# Reading a minibinder's interface with a Solwaraspora protein

We start with an 86-residue minibinder that lays its β-sheet across a helix of the target and pairs its edge strand with a target strand. The target is an antibiotic biosynthesis monooxygenase family protein from an unclassified Solwaraspora, possibly just one domain of it.

Target: MAAPQTARAPEAPEASQTDQWPESATAYRVLLRMQVKAGQDDQFVRAWCSGAATIAAEAAQLGQSLSRSDTEPGVYYIVSDWTDEASFRDYEQSDRHQEHRARLHPYRESGSMSTMTVVAVRPADAAGPRAGDGAGPPAADGADR

Starting binder: MKLSKKAREIVEIVESEGAEFTVRLIKVDGIERFVLKFTDNEGDINYVYWLADQTEDPEFVYYDKYGNFKTVDHEEMKEILEEVFA

In silico complex, binder last:
């Protein structure tokens, strides 16, 4: 997570709709796409992981992931969720973010940042195939699938 | 503050445009870097980072107002500043 301070992209007036969603359903999401220098993948991943615990300790941080692209050589994506934009922007300008950013610089050539608001979430169904009901619940097998 | 010639040229371009800016020295994991933070003509913050001891052919990491970044050489950094302040 080495996003620089940015203004929100200019956009149509979308903000009027977010007041209708529960706070627990909304997250401010930052997506960072990065080109890593050839041959530096392992060093980059280690550097990111080294700084991730500090970021995870931020009270407003809801979670983050680092993914390697399967189709774009050397490209990695970070998805980072925050309680709100102001909290992300405070972190973005903080010394600890500038330090995290600096740790990654030796391994990256370029990156782009997109920001967005999560407006709906549908968690996956946890139970797998639904057991039939005509005979009552199976004994211990209900969690099997 | 001991800026190399190429780093000073970058800072002087920003200064000559009348922009608000700061240059700070940070030390991370024993490695010193300069951070130039400046405000463009639209009032948006940009950043430029470079290693403090890399004087002959420094790499600059430029972050635009949208959070996009790239690593560039001295010539390209000057070109970027010309476009930013155009």
């Amino acid at each position: 997570m080495a996003a620089p301070q940015t203004a929100r992209a200019p956009e149509a007036p979308e903000a009027s709709q977010t007041d209708q969603w529960p706070e627990s359903a909304t997250a401010y999401r930052v997506l960072l796409r990065m080109q890593v220098k050839a041959g530096q993948d392992d060093q980059f991943v280690r550097a990111w992981c080294s700084g991730a615990a500090t970021i995870a300790a931020e009270a407003a941080q809801l979670g983050q992931s680092l993914s390697r692209s399967d189709t774009e050589p050397g490209v990695y994506y970070i998805v980072s969720d925050w309680t709100d934009e102001a909290s992300f922007r405070d972190y973005e300008q903080s010394d600890r973010h500038q330090e995290h950013r600096a740790r990654l610089h030796p391994y990256r050539e370029s990156g782009s940042m997109s920001t967005m608001t999560v407006v709906a979430v549908r968690p996956a169904d946890a139970a797998g195939p639904r057991a039939g009901d005509g005979a009552g619940p199976p004994a211990a097998d209900g969690a099997d699938r | 503050m001991k800026l190399s010639k190429k780093a000073r040229e970058i800072v002087e371009i920003v200064e000559s445009e009348g922009a608000e800016f700061t240059v700070r020295l940070i030390k991370v994991d024993g490695i010193e870097r300069f951070v130039l933070k400046f405000t463009d003509n639209e009032g948006d913050i940009n950043y430029v980072y470079w290693l403090a001891d890399q004087t002959e052919d420094p790499e600059f990491v430029y972050y635009d107002k949208y959070g996009n970044f790239k690593t560039v050489d001295h010539e390209e950094m000057k070109e970027i500043l010309e476009e930013v302040f155009a």

The binder's first four strands face the target helix around Gln98, Arg101 and His105, while its fifth runs along target residues Glu109 to Met113. Every structure and outcome you'll meet is computed, and none is measured. Each design is built on the running best and compared with it.

## V61I

Binder Val61, in strand 4, rests against target His105. Lengthening it to isoleucine is predicted to be neutral. The same contact persists, so the extra carbon seems to add nothing useful.

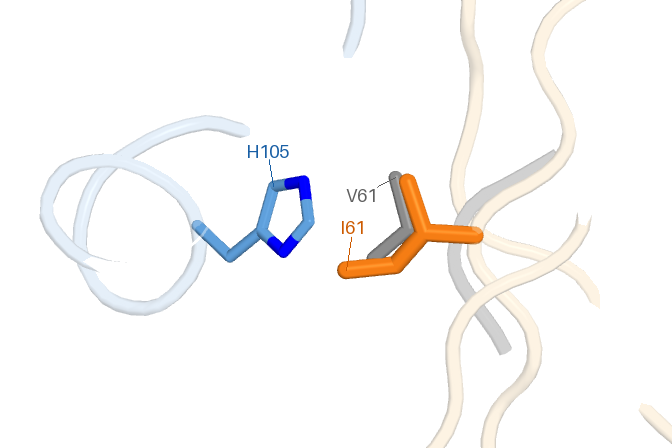
V61I beside target His105, with the old side chain gray, the new one orange and target residues blue. These views use one predicted model apiece and draw its polar contacts as dashes; the discussion ignores those that don't recur across predictions.

## D64E + F69R

Binder Asp64 has no steady partner. Phe69, on the edge strand, lies against target Met34, Arg108, Ser110 and Gly111, pairing backbones with the glycine. Predicted affinity is far lower, and no reliable pose emerges. Trading a ring for a positive charge beside Arg108 is the likelier cause, though the edits aren't separated.

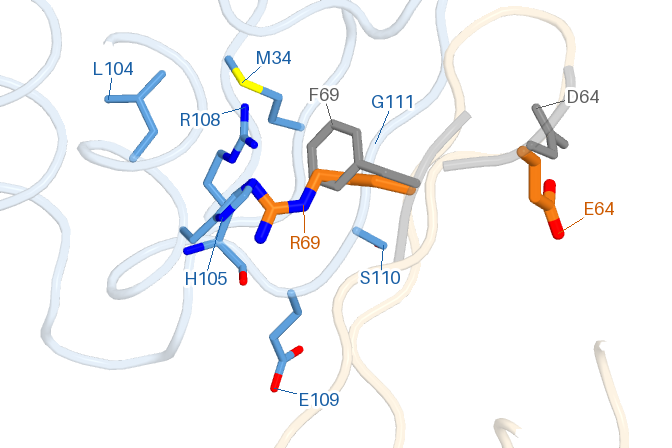
D64E + F69R overlaid on the earlier pose, with target Met34, Arg108 and Gly111.

## D29S + Y49K

Binder Asp29, in a loop, forms a salt bridge with target Arg103. Tyr49, in strand 3, covers target Gln98, Arg101 and His105 and hydrogen-bonds to the arginine. The pair is predicted to destabilize the complex severely, leaving its arrangement uncertain. Removing an acid and adding a base probably suits these arginines poorly.

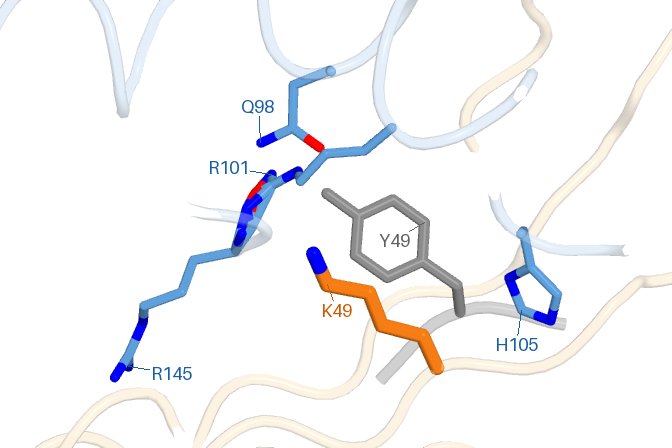
Y49K with target Gln98, Arg101 and His105.

## Y47R + V61A

Binder Tyr47, in strand 3, only grazes target Gln93, Gln98 and Arg101, while Val61 meets His105. We get a large predicted loss, with no dependable placement. Arginine may repel Arg101, alanine may leave His105 unsupported, or both.

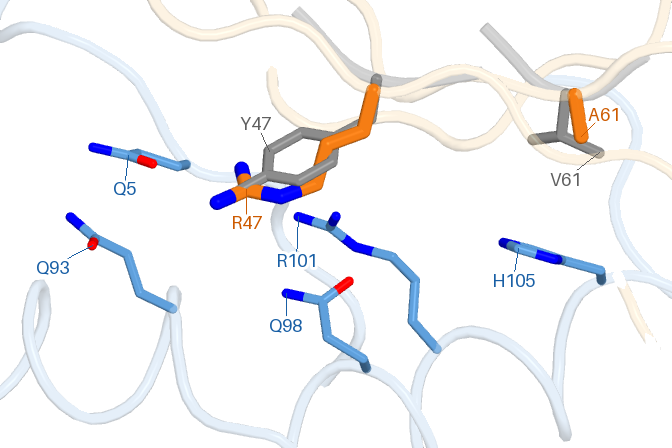
Y47R + V61A overlaid on the earlier pose, with target Gln98, Arg101 and His105.

## V28I + Y49N

Binder Val28, in strand 1, sits against target Glu99 and Arg103, and Tyr49 spans Gln98, Arg101 and His105. These edits are predicted to diminish binding. Ile28 keeps its partners, but Asn49 reaches only His105, and binder Arg33 loses its hydrogen bond to target Ala102. Thinner coverage of the helix plausibly explains it.

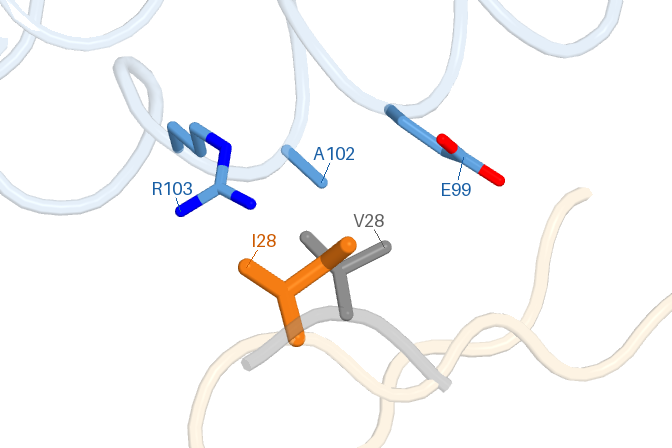
V28I with target Glu99, Ala102 and Arg103.

## G67T

Binder Gly67 begins the edge strand and just brushes target Met113. Threonine here is predicted to be strongly deleterious, and the binder finds no convincing pose. So faint a contact doesn't explain that. Perhaps the turn into this strand needs a backbone shape that glycine adopts easily and threonine resists.

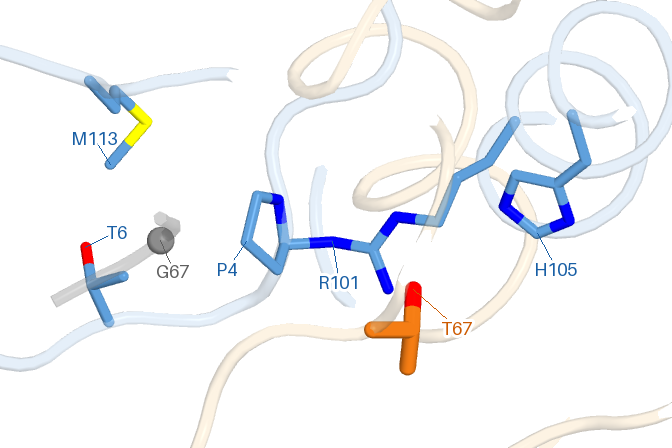
G67T overlaid on the earlier pose, with target Arg101, His105 and Met113.

## F69H

Back to binder Phe69, which contacts target Met34, Arg108, Ser110 and Gly111. With histidine, predicted affinity is essentially unchanged. The new ring gives up Met34, keeps the other contacts and the backbone pairing, and adds hydrogen bonds to Arg108 and Gly111. A flat ring may matter more here than greasiness.

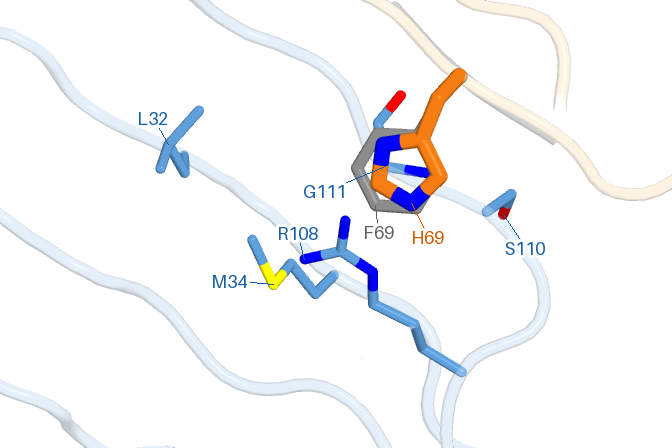
F69H with target Met34, Arg108, Ser110 and Gly111.

## Y49L + K65R

Binder Tyr49 lies over target Gln98, Arg101 and His105, whereas Lys65, in a loop, has no lasting contact. Together the edits are predicted to be neutral. Arg65 stays unengaged, Leu49 holds only Arg101, and binder Tyr63 loses His105. Meanwhile, binder Tyr47 settles against Arg101 and Phe69 gains target Leu32 and Arg145. A sizeable hydrophobic side chain apparently suffices when others compensate.

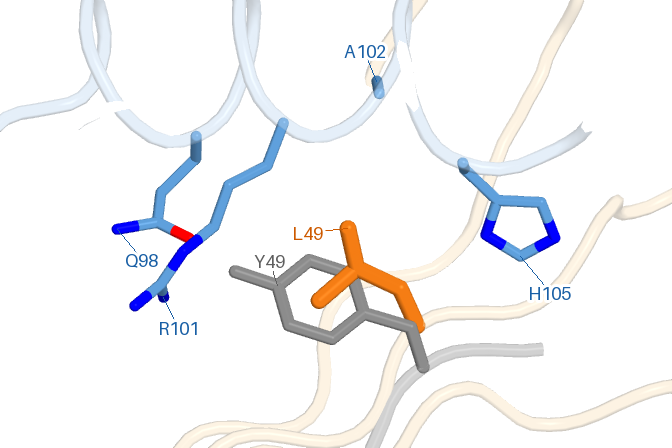
Y49L with target Gln98, Arg101 and His105.

## Y49T + F69L

Now both rings change: binder Tyr49 on the target helix, and Phe69 against target Met34 and the strand around Gly111. The predicted loss is large, with no trustworthy pose. Threonine may be too short and leucine the wrong shape, but we can't divide the blame.

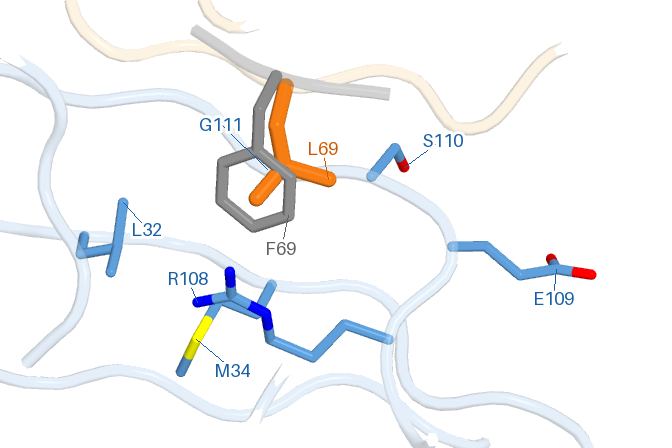
F69L overlaid on the earlier pose, with target Met34, Arg108 and Gly111.

## V61I + Y66N

Binder Val61 touches target His105, and Tyr66, in a loop, skims target Met113. Predicted affinity holds steady. Both new residues keep those contacts, and since V61I alone is also predicted to be neutral, the ring at 66 looks dispensable.

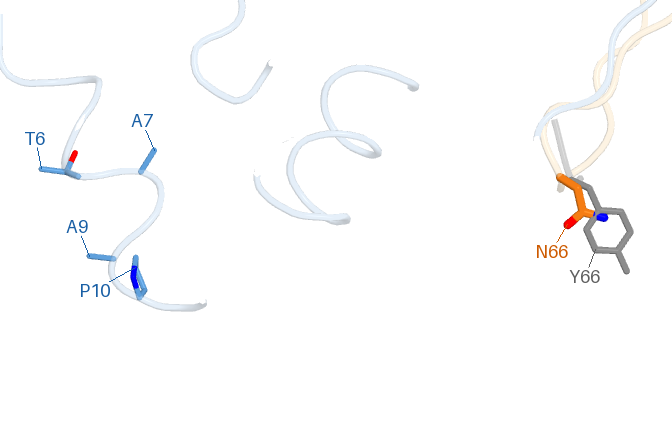
Y66N with target Thr6, Ala7, Ala9 and Pro10.

## D29Y + T71R

Binder Asp29 makes the salt bridge to target Arg103, and Thr71, on the edge strand, pairs backbones with target Glu109. The combination is predicted to be deleterious. Tyr29 hydrogen-bonds to target Ser50 and Arg103 but cannot pair charges. Arg71 packs against Glu109 and bonds to the His105 and Arg108 backbones, yet approaches the target's positive Lys37. Binder Arg33 also loses its bond to target Ala102. Poorer electrostatics may outweigh the added contacts.

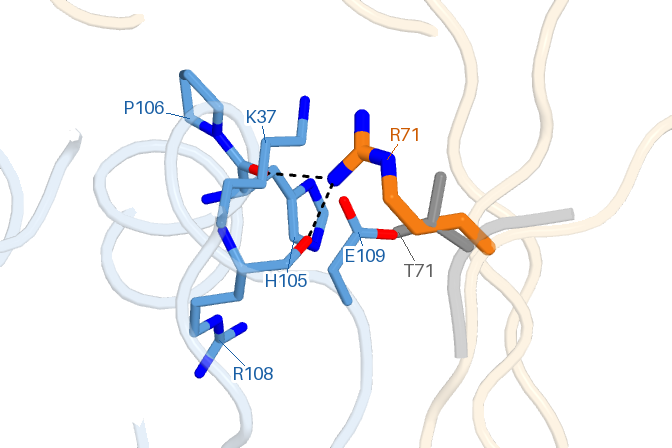
T71R with target Lys37, His105, Arg108 and Glu109.

## T71H

Here only binder Thr71 changes, whose contact is that backbone pairing with target Glu109. Histidine is predicted to boost binding, and this design becomes the running best. The pairing gives way to packing against Glu109 and a hydrogen bond to the Arg108 backbone. Arginine makes similar contacts, but a mostly uncharged histidine probably avoids repelling target Lys37.

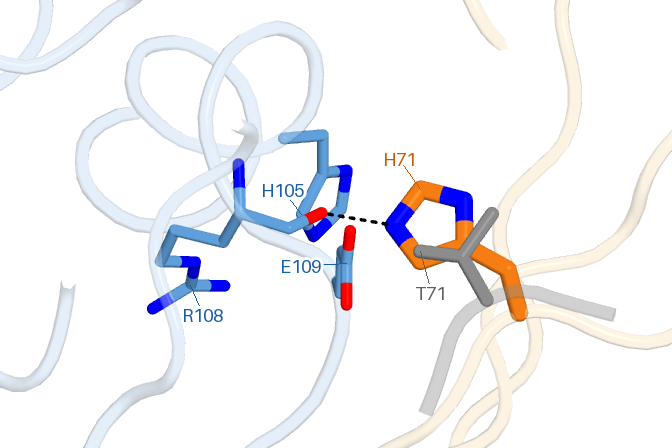
T71H with target His105, Arg108 and Glu109.

## Y49Q + Y63R

Binder Tyr49 covers target Gln98, Arg101 and His105. Tyr63, in strand 4, also lies against Arg101 and His105, hydrogen-bonding to His105 and Arg108. Predicted affinity falls sharply, and the pose becomes uncertain. Losing both rings while adding positive charge among target arginines could well account for it.

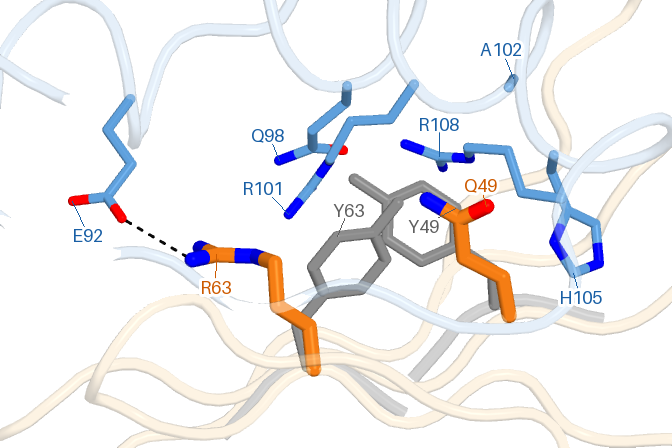
Y49Q + Y63R with target Gln98, Arg101, His105 and Arg108.

## R33Q + K37R

Both positions are in strand 2. Binder Arg33 rests on target Ala102 and hydrogen-bonds to its backbone, while binder Lys37 hardly reaches target Gln93. The edits are predicted to stabilize the complex, so both join the running best. Gln33 keeps the Ala102 contacts and adds a hydrogen bond to His105, and Arg37 bonds to Gln93. Either new bond could help, as could removing a positive charge near target Arg103.

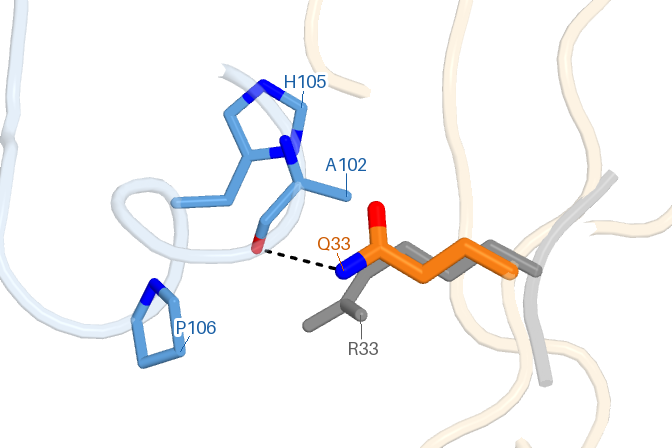
R33Q with target Ala102, His105 and Pro106.

## Y47D + L51Y

In strand 3, binder Tyr47 now leans on target Gln98, and Leu51 has no consistent partner. The result is a predicted gain, and we carry both edits forward. Asp47 hydrogen-bonds to Gln98 and forms a salt bridge with Arg101, while binder Arg37 shifts its bond to the Gln93 backbone. Tyr51 only grazes target His105 and Pro106. The charge pairing looks the likelier source, though it isn't isolated.

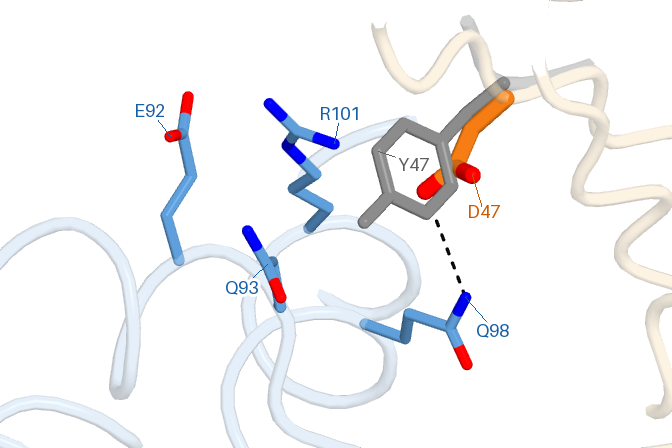
Y47D with target Gln93, Gln98 and Arg101.

## V28F + Y49A

Binder Val28 contacts target Glu99 and Arg103. Tyr49 covers Gln98, Arg101 and His105, now also bonding to the Gln98 backbone. This pair is predicted to diminish binding greatly. Phe28 adds target Ala102, but binder Gln33 loses its bond there, and Ala49 scarcely reaches His105. A gap at 49, crowding at 28, or both may be responsible.

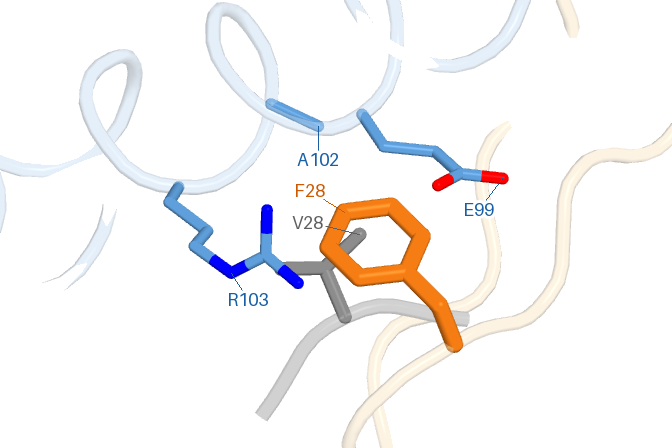
V28F with target Glu99, Ala102 and Arg103.

## Y63D

Binder Tyr63 lies against target Arg101 and His105 and hydrogen-bonds to His105 and Arg108. With aspartate, predicted affinity is lower. Asp63 forms a salt bridge with Arg101 and still bonds to His105, but binder Asp47 loses its own bridge. The packing on His105, the Arg108 bond and binder Gln33's bond to His105 also go. We seem to have merely moved a salt bridge, at the price of a useful ring.

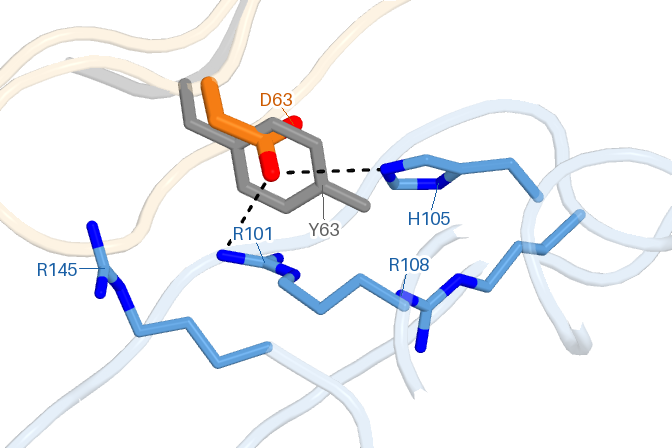
Y63D with target Arg101, His105 and Arg108.

## Y51I

Binder Tyr51 lightly touches target His105 and Pro106. Isoleucine is predicted to be neutral, so the running best stands. Ile51 makes no steady contact, and binder Tyr49 loses its bond to the Gln98 backbone. The ring at 51 appears optional, which points toward Asp47 as the source of their shared predicted gain.

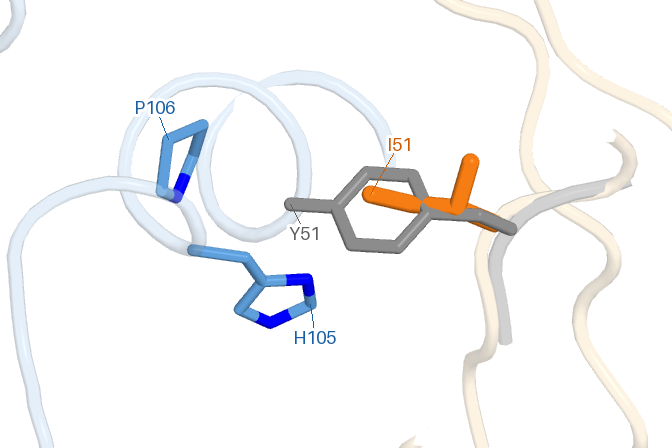
Y51I with target His105 and Pro106.

## The design and its target

The best design overall carries R33Q + K37R + Y47D + L51Y + T71H. Its predicted affinity is far higher than the starting design's, and its interface is modelled with confidence.

Final binder: MKLSKKAREIVEIVESEGAEFTVRLIKVDGIEQFVLRFTDNEGDINDVYWYADQTEDPEFVYYDKYGNFKHVDHEEMKEILEEVFA

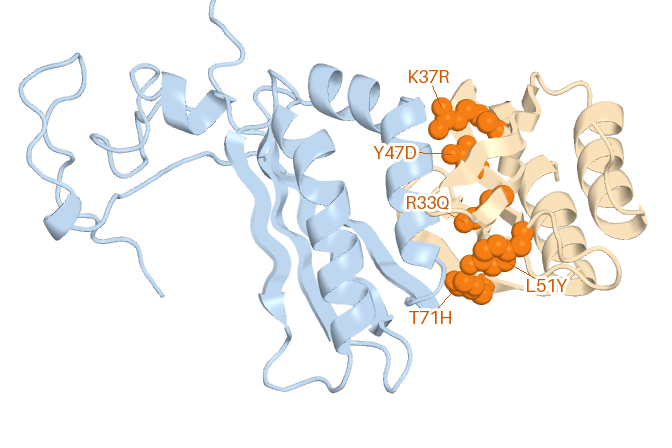
The final complex, with the target pale blue, the binder pale orange and changed side chains as orange spheres.

So what does this target want? Over its Gln98, Arg101 and His105, the predictions favor large side chains: tyrosine at binder position 63, and tyrosine or perhaps leucine at 49, with valine or isoleucine at 61. Around them, they favor acids at 47 and 29 facing target Arg101 and Arg103, and hydrogen bonders such as Gln33 and Arg37, though these positions change only in paired edits.

Along the binder's edge strand, the predictions favor glycine at 67, phenylalanine or histidine at 69, and histidine at 71. Positions 51, 65 and 66 look tolerant. They argue against small or polar replacements at 49, a second acid competing for Arg101, and new positive charges at 47, 49, 63, 69 or 71, where the target already presents its own.